Q: The target is an HPt domain-containing protein, with this sequence: MKYLPKIIDLDYLKKLSGGNTQLVVDMIKLFITEINIEIKLIEKGIVDNDFTLIKASIHNIRGVIHYVGLDKIVKKDLLEIEKLTINHLDTLEIELLFSKTNKQFKRAIDELNDWISLLNVQKTCE

The starting nanobody, numbered sequentially along its chain, is: QVQLVESGGGSVQPGESLRLSCQASGRGLRRLLMAWYRQAPGKQRELVARIYRSGEIEYGDSAWGRFTISRDNTRNTVYLQMTSLNVEDTAVYYCNGLRLPLGGPPGILNYWGRGTQVTVSS

Structure prediction before any mutation:
């Protein structure tokens, strides 16, 4: 298998940063940090059957995914997980659907780390 | 809305230490990526250190081995412990806070303090 399609779009961050490459890198790192925190909270919520925690963490993720264009990839599934937290009996269905979205988050983080490396080279080449 | 105020700057001799503080007001600093930058006369502003919400730390080249950043979210304060200071560390030191907005209008929340002067001279 040669490679997976790209799912990141940095156009929005580049516009917000006004062409400041270091600020784009900083915002990417901030996004990765936020996503990793929320993923761990969702995983804890699934283990503990804590639907309030899962819902809050899904909400936080939905608030930031547009910065890197990930909303067009995962938004539907995140909304569905949020709906499942309302009518909860157990976390099995949530866990299955989150496993799918978590694969996309891992791909996104890998792609974003590649972008950080590329952007740092561009900065040093002037 | 967050206001950042630096303190702890001053004049010292080479080899001495200083501890800078950055106090956040308003919503506090818990959800911010916090950093120290500095700007020496005639130079561009440069990263000294940053600390993420996760606790992960990155140091700029100028800080290597000599400076330590830390944060205390309960006091809404970020610190920069500077040791083995030399003349090249003379600069205005700025506190910076950065976050992605959750909800509300789109944008980047990027807060800067007014700076505190550090002068290293014999």

A: All structures and binding outcomes here are computed predictions, not measurements.

Q: How does the binder mutation R53M affect affinity?

A: Predicted affinity decreases. In CDR2, R53 forms a salt bridge with the target's E34 and rests against its I37. The mutant has no reliable pose, but losing the charge pair is a plausible cause.

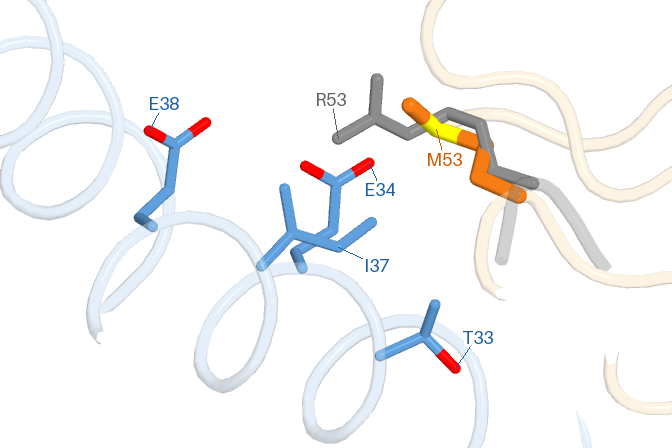
R53M beside target T33, E34, I37 and E38, with the old side chain gray, the new one orange and target residues blue. Only one of the repeated predictions is pictured each time, with dashes for its possible hydrogen bonds; a bond that most other predictions lack is treated as absent in the text.

Q: Is R50I a favourable change?

A: No, it is predicted to be highly unfavourable. R50, also in CDR2, pairs with the target's D26. The mutant cannot be placed with confidence, but isoleucine offers that carboxylate neither a charge nor a hydrogen bond.

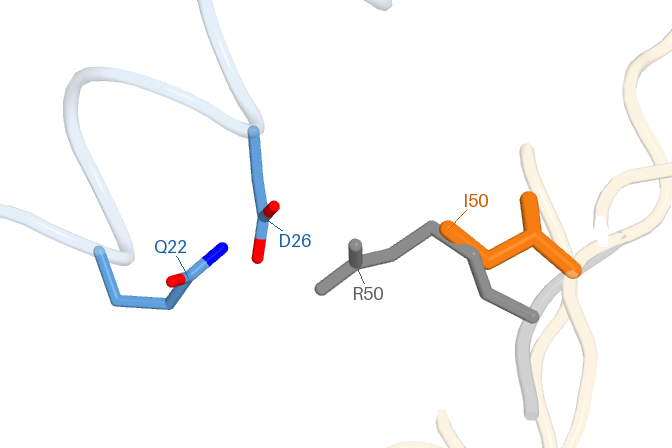
R50I with target Q22 and D26.

Q: Could E58D cost the binder some grip?

A: Yes, the modelled grip loosens. E58 in CDR2 makes a salt bridge with target K29. Aspartate keeps the charge but is one carbon shorter, so reach may matter, although the mutant's pose is uncertain.

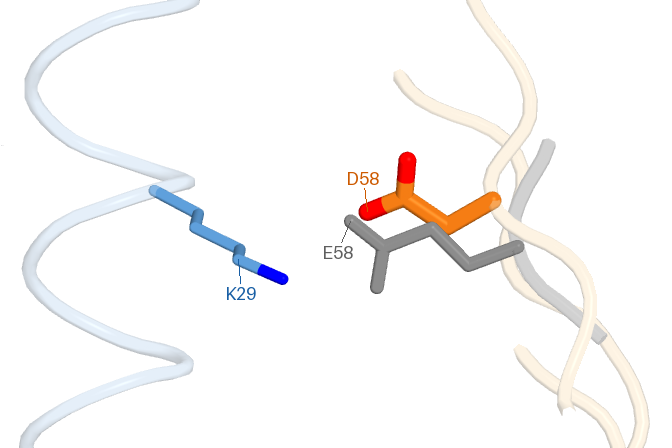
E58D with target K29.

Q: What does Y52S do to affinity?

A: Computed affinity falls. The CDR2 tyrosine lies against target K29 and T33. No dependable pose emerges for the mutant, but serine is probably too small to cover that surface.

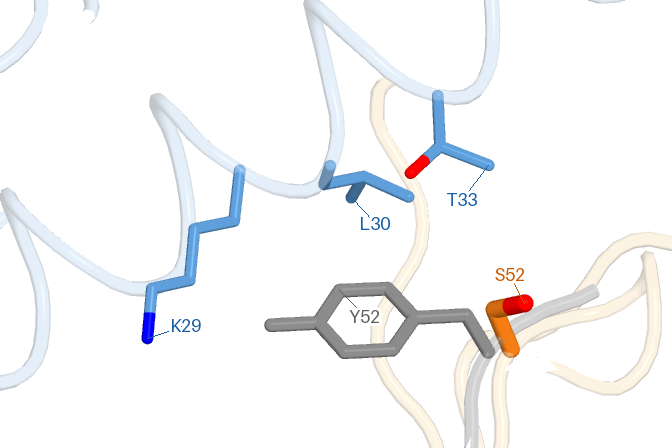
Y52S with target K29, L30 and T33.

Q: Does Y52R favour binding?

A: No, the prediction is strongly unfavourable. Arginine gives up the ring and would bring positive charge near target K29. Either could hurt, though the mutant's placement is too uncertain to tell.

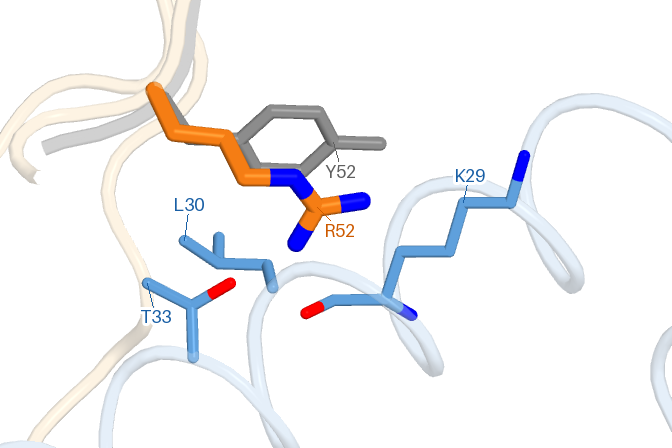
Y52R laid onto the incumbent's pose, with target K29, L30 and T33.

Q: Could E58K weaken the hold on the target?

A: Yes, the predicted hold weakens greatly. There is no trustworthy pose, but reversing the charge presumably turns the attraction to target K29 into repulsion.

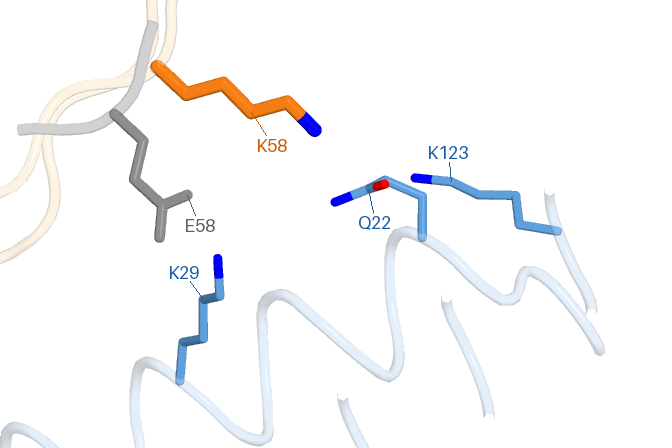
E58K with target Q22, K29 and K123.

Q: What is the effect of Y52Q on affinity?

A: Affinity is expected to decrease. Glutamine hydrogen-bonds to target T33, but the tyrosine's packing against that residue and target K29 is gone. The polar contact seems a poor substitute for a broad ring.

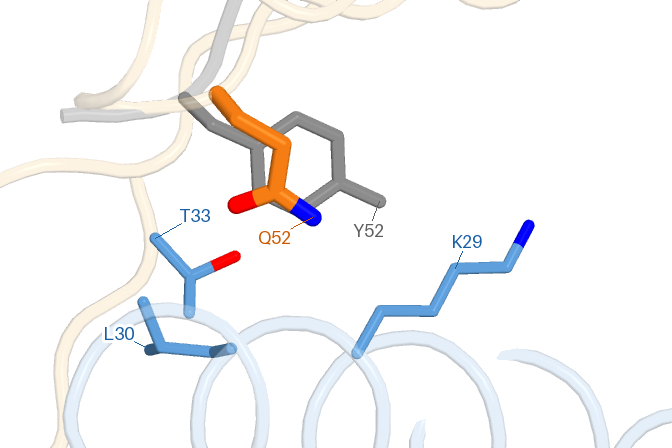
Y52Q with target K29, L30 and T33.

Q: Is R50Y favourable for binding?

A: It is predicted to be about neutral, so the starting design remains the incumbent. Tyrosine trades the salt bridge for hydrogen bonds to target Q22 and D26, lies against D26 and K29, and removes a positive charge from beside that lysine. Elsewhere, binder Y37 gains contacts with target Q22 and D26, and binder L98 with target L30, while binder R53 and P101 lose their packing against target I37 and Y67, respectively. Set beside isoleucine, this suggests position 50 needs a polar partner for the aspartate, though not necessarily a charged one.

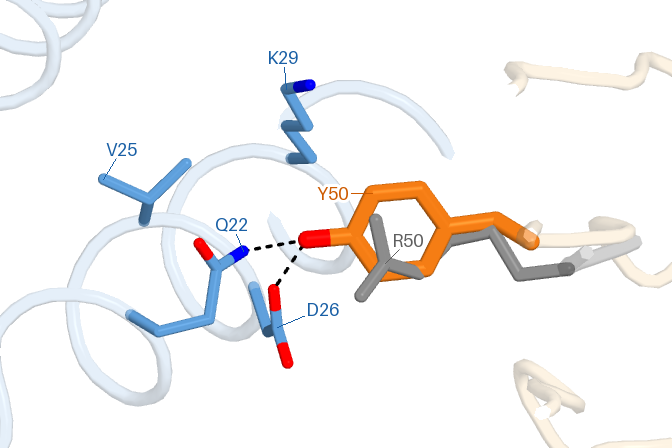
R50Y with target Q22, V25, D26 and K29.

Q: Could Y52F cost some grip?

A: No, the computed grip stays much as before, and the tyrosine is retained. Phenylalanine still leans on target K29, though no longer on T33, and binder R50 is no longer close to that lysine. The ring appears to matter more than the hydroxyl.

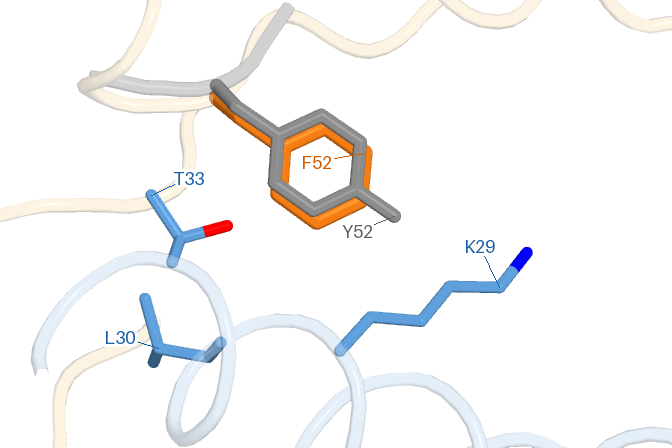
Y52F with target K29, L30 and T33.

Q: How does affinity respond to L33M?

A: Predicted affinity increases, and this mutant becomes the incumbent. The CDR1 leucine only grazes target D26 and L30, whereas methionine settles against L30. Binder L98 also reaches that target leucine, and the binder's framework residue Y37 hydrogen-bonds to target D26. The longer, flexible side chain may let the surfaces fit more closely.

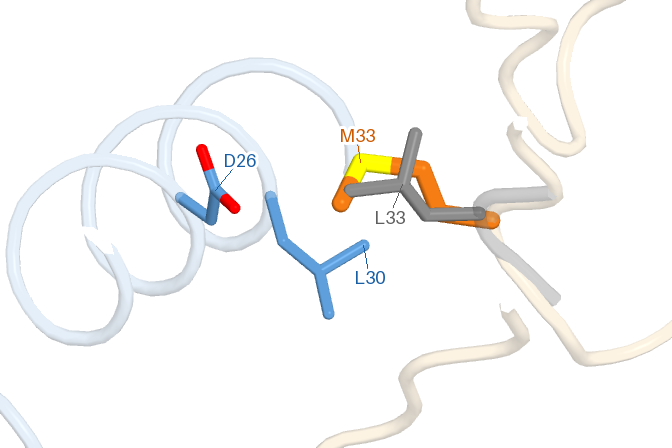
L33M with target D26 and L30.

Q: Is L100F a favourable change?

A: Yes, it is predicted to be highly favourable, and it joins L33M in the incumbent. The CDR3 leucine touches target M27, L30, F31 and Y67; phenylalanine keeps all but M27 and adds V64. Binder P106 gains contact with target H66, while binder I108 loses target L16. A larger, flat ring probably fills this hydrophobic, partly aromatic patch better.

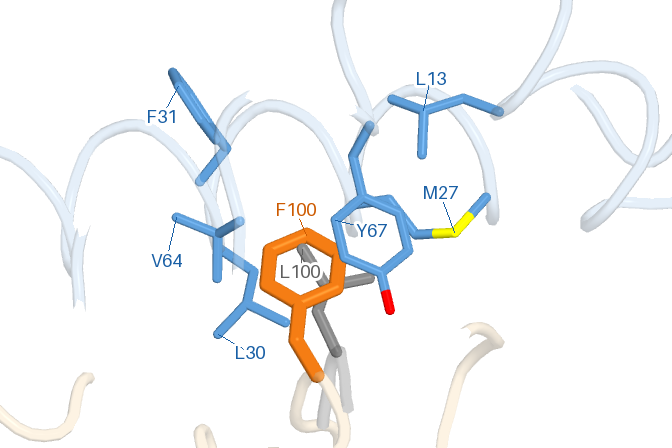
L100F with target M27, L30, F31, V64 and Y67.

Q: Could E58W loosen the grip?

A: Yes, the modelled grip loosens sharply. The mutant's pose is unresolved, but bulky, neutral tryptophan cannot form the salt bridge to target K29, which probably explains the loss.

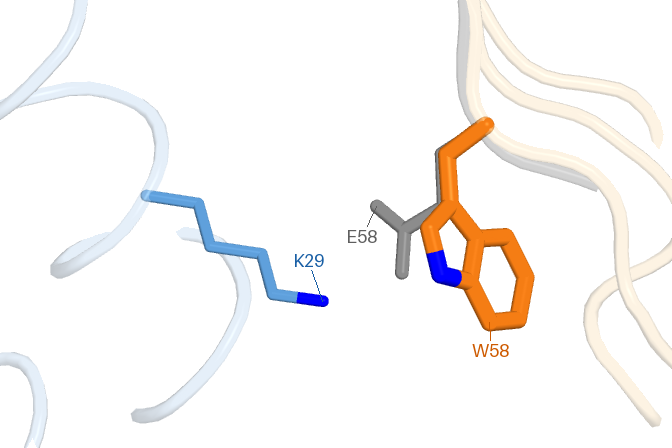
E58W laid onto the incumbent's pose, with target K29.

Q: What does R53M do to affinity on the L33M+L100F background?

A: It has no discernible effect on predicted affinity, so arginine stays. Methionine gives up the salt bridge to target E34 and the contact with I37, and instead lies along target L30, T33 and E34. The same mutation hurts the starting design, so the improved fit elsewhere may make this charge pair less necessary.

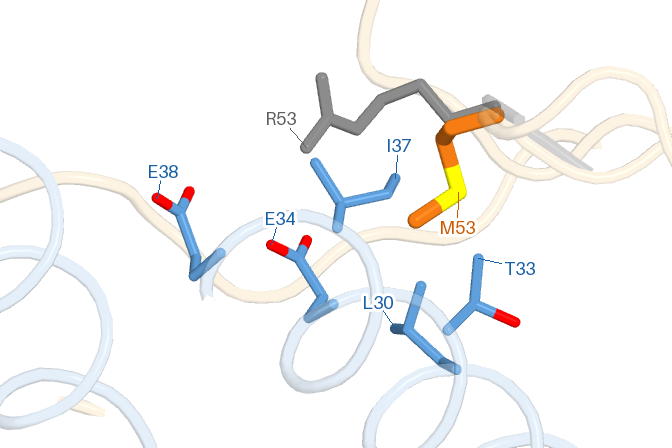
R53M with target L30, T33, E34, I37 and E38.

Q: Is F100I favourable?

A: No, it is predicted to be unfavourable. Isoleucine touches the same target residues as phenylalanine, plus M27. Binder I108 regains target L16, and binder P106 loses target H66. Since leucine also trails phenylalanine, aromatic shape seems more important here than simply touching more neighbours.

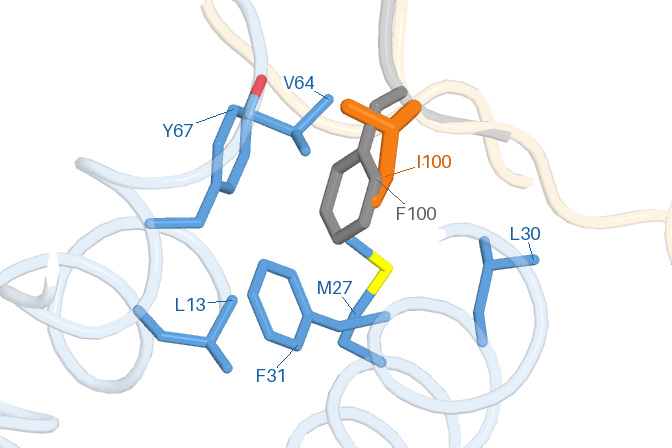
F100I with target M27, L30, F31, V64 and Y67.

Q: Could L102R cost the binder some of its hold?

A: No, the predicted hold tightens, and the mutation is carried forward. Neither leucine nor arginine at this CDR3 position makes a lasting contact with the target, so the contacts do not explain the gain.

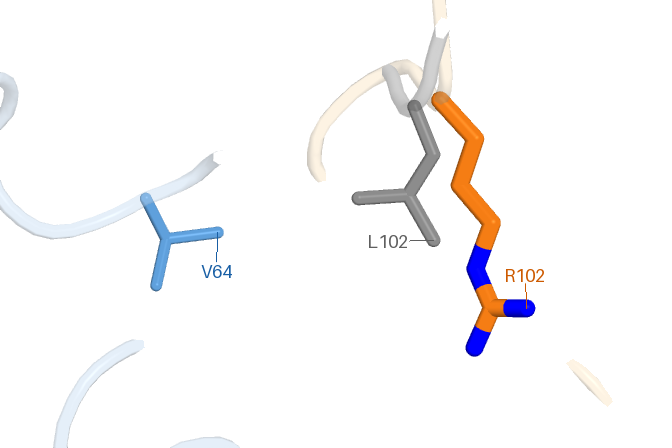
L102R with target V64.

Q: How does I57T affect affinity?

A: Computed affinity is essentially unchanged, and the incumbent stands. Although this CDR2 position adjoins binder E58, neither side chain engages the target consistently.

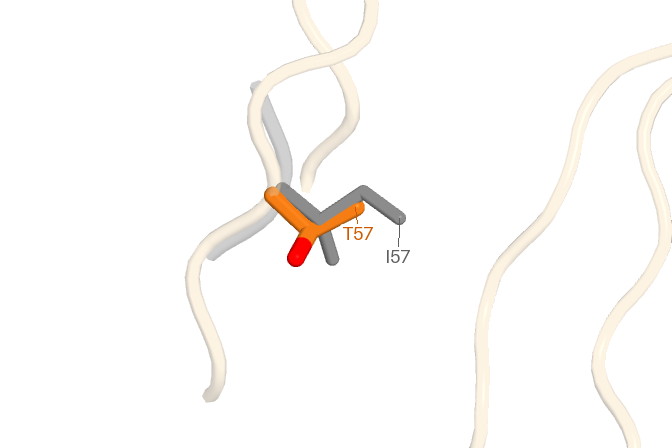
I57T, with no target residue close enough to draw.

Q: Is L29F in the binder a favourable change?

A: It is neutral in the prediction and is not kept. Neither residue at this CDR1 position stays in contact with the target, so the added ring presumably has little to act on.

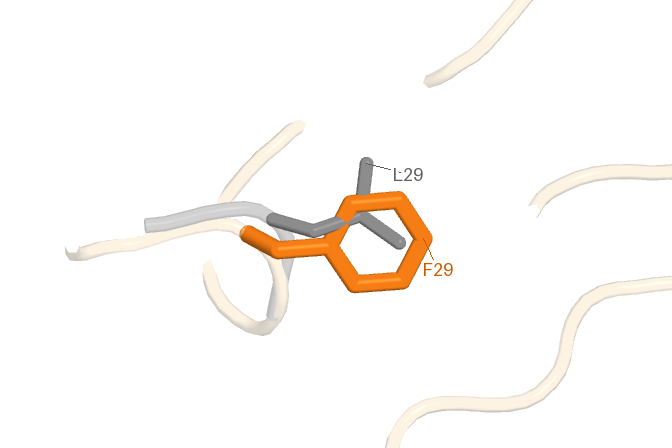
L29F, with no target residue near enough to show.

Q: Could G107S cost some grip?

A: Yes, the predicted grip loosens greatly. The backbone hydrogen bond from this CDR3 position to target Y67 survives. Binder F100 even gains contact with target M27, and binder P106 with target Y12 and Y67, so the contacts do not account for the loss. Glycine may allow a loop shape that serine strains.

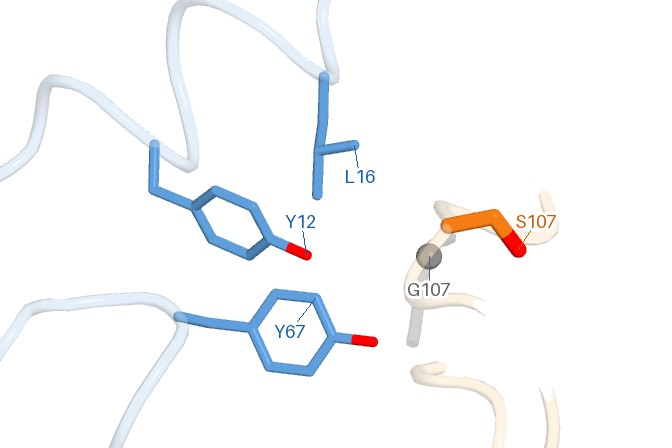
G107S with target Y12, L16 and Y67.

Q: Which design is best overall?

A: L33M+L100F+L102R, which has a confidently modelled interface and is predicted to bind far better than the start. Its sequence is: QVQLVESGGGSVQPGESLRLSCQASGRGLRRLMMAWYRQAPGKQRELVARIYRSGEIEYGDSAWGRFTISRDNTRNTVYLQMTSLNVEDTAVYYCNGLRFPRGGPPGILNYWGRGTQVTVSS

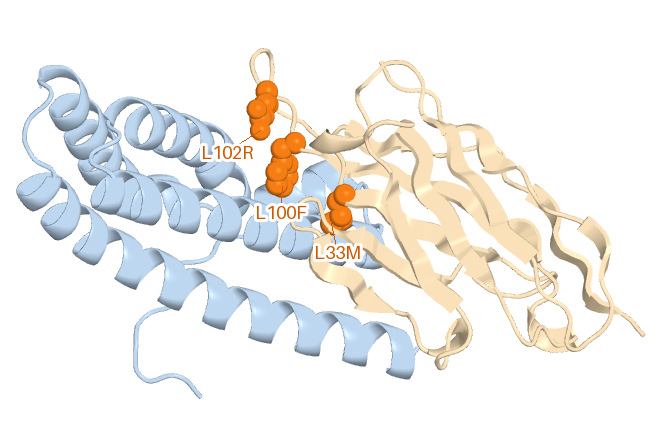
The whole final complex, with the target pale blue, the binder pale orange and the side chains that differ from the start as orange spheres.

Q: What does this target want from a binder?

A: The predictions favour hydrophobic cover for its helices. Binder position 100 does best with an aromatic ring against target L30, F31, V64 and Y67, and position 33 with methionine over target D26 and L30. Binder L98 and I108 add packing around target M27, though neither is varied here.

In CDR2, they favour glutamate at 58 to pair with target K29, an aromatic ring at 52 to lie against that lysine, and a long hydrogen-bond donor at 50, arginine or tyrosine, for target D26. Arginine at 53 pairs with target E34 but appears replaceable by methionine once L33M+L100F is present. In CDR3, they prefer glycine at 107 and arginine at 102, for reasons the contacts leave open.

They argue against shortening, reversing or removing the acid at 58, dropping the ring at 52 or 100, and putting isoleucine at 50 or serine at 107.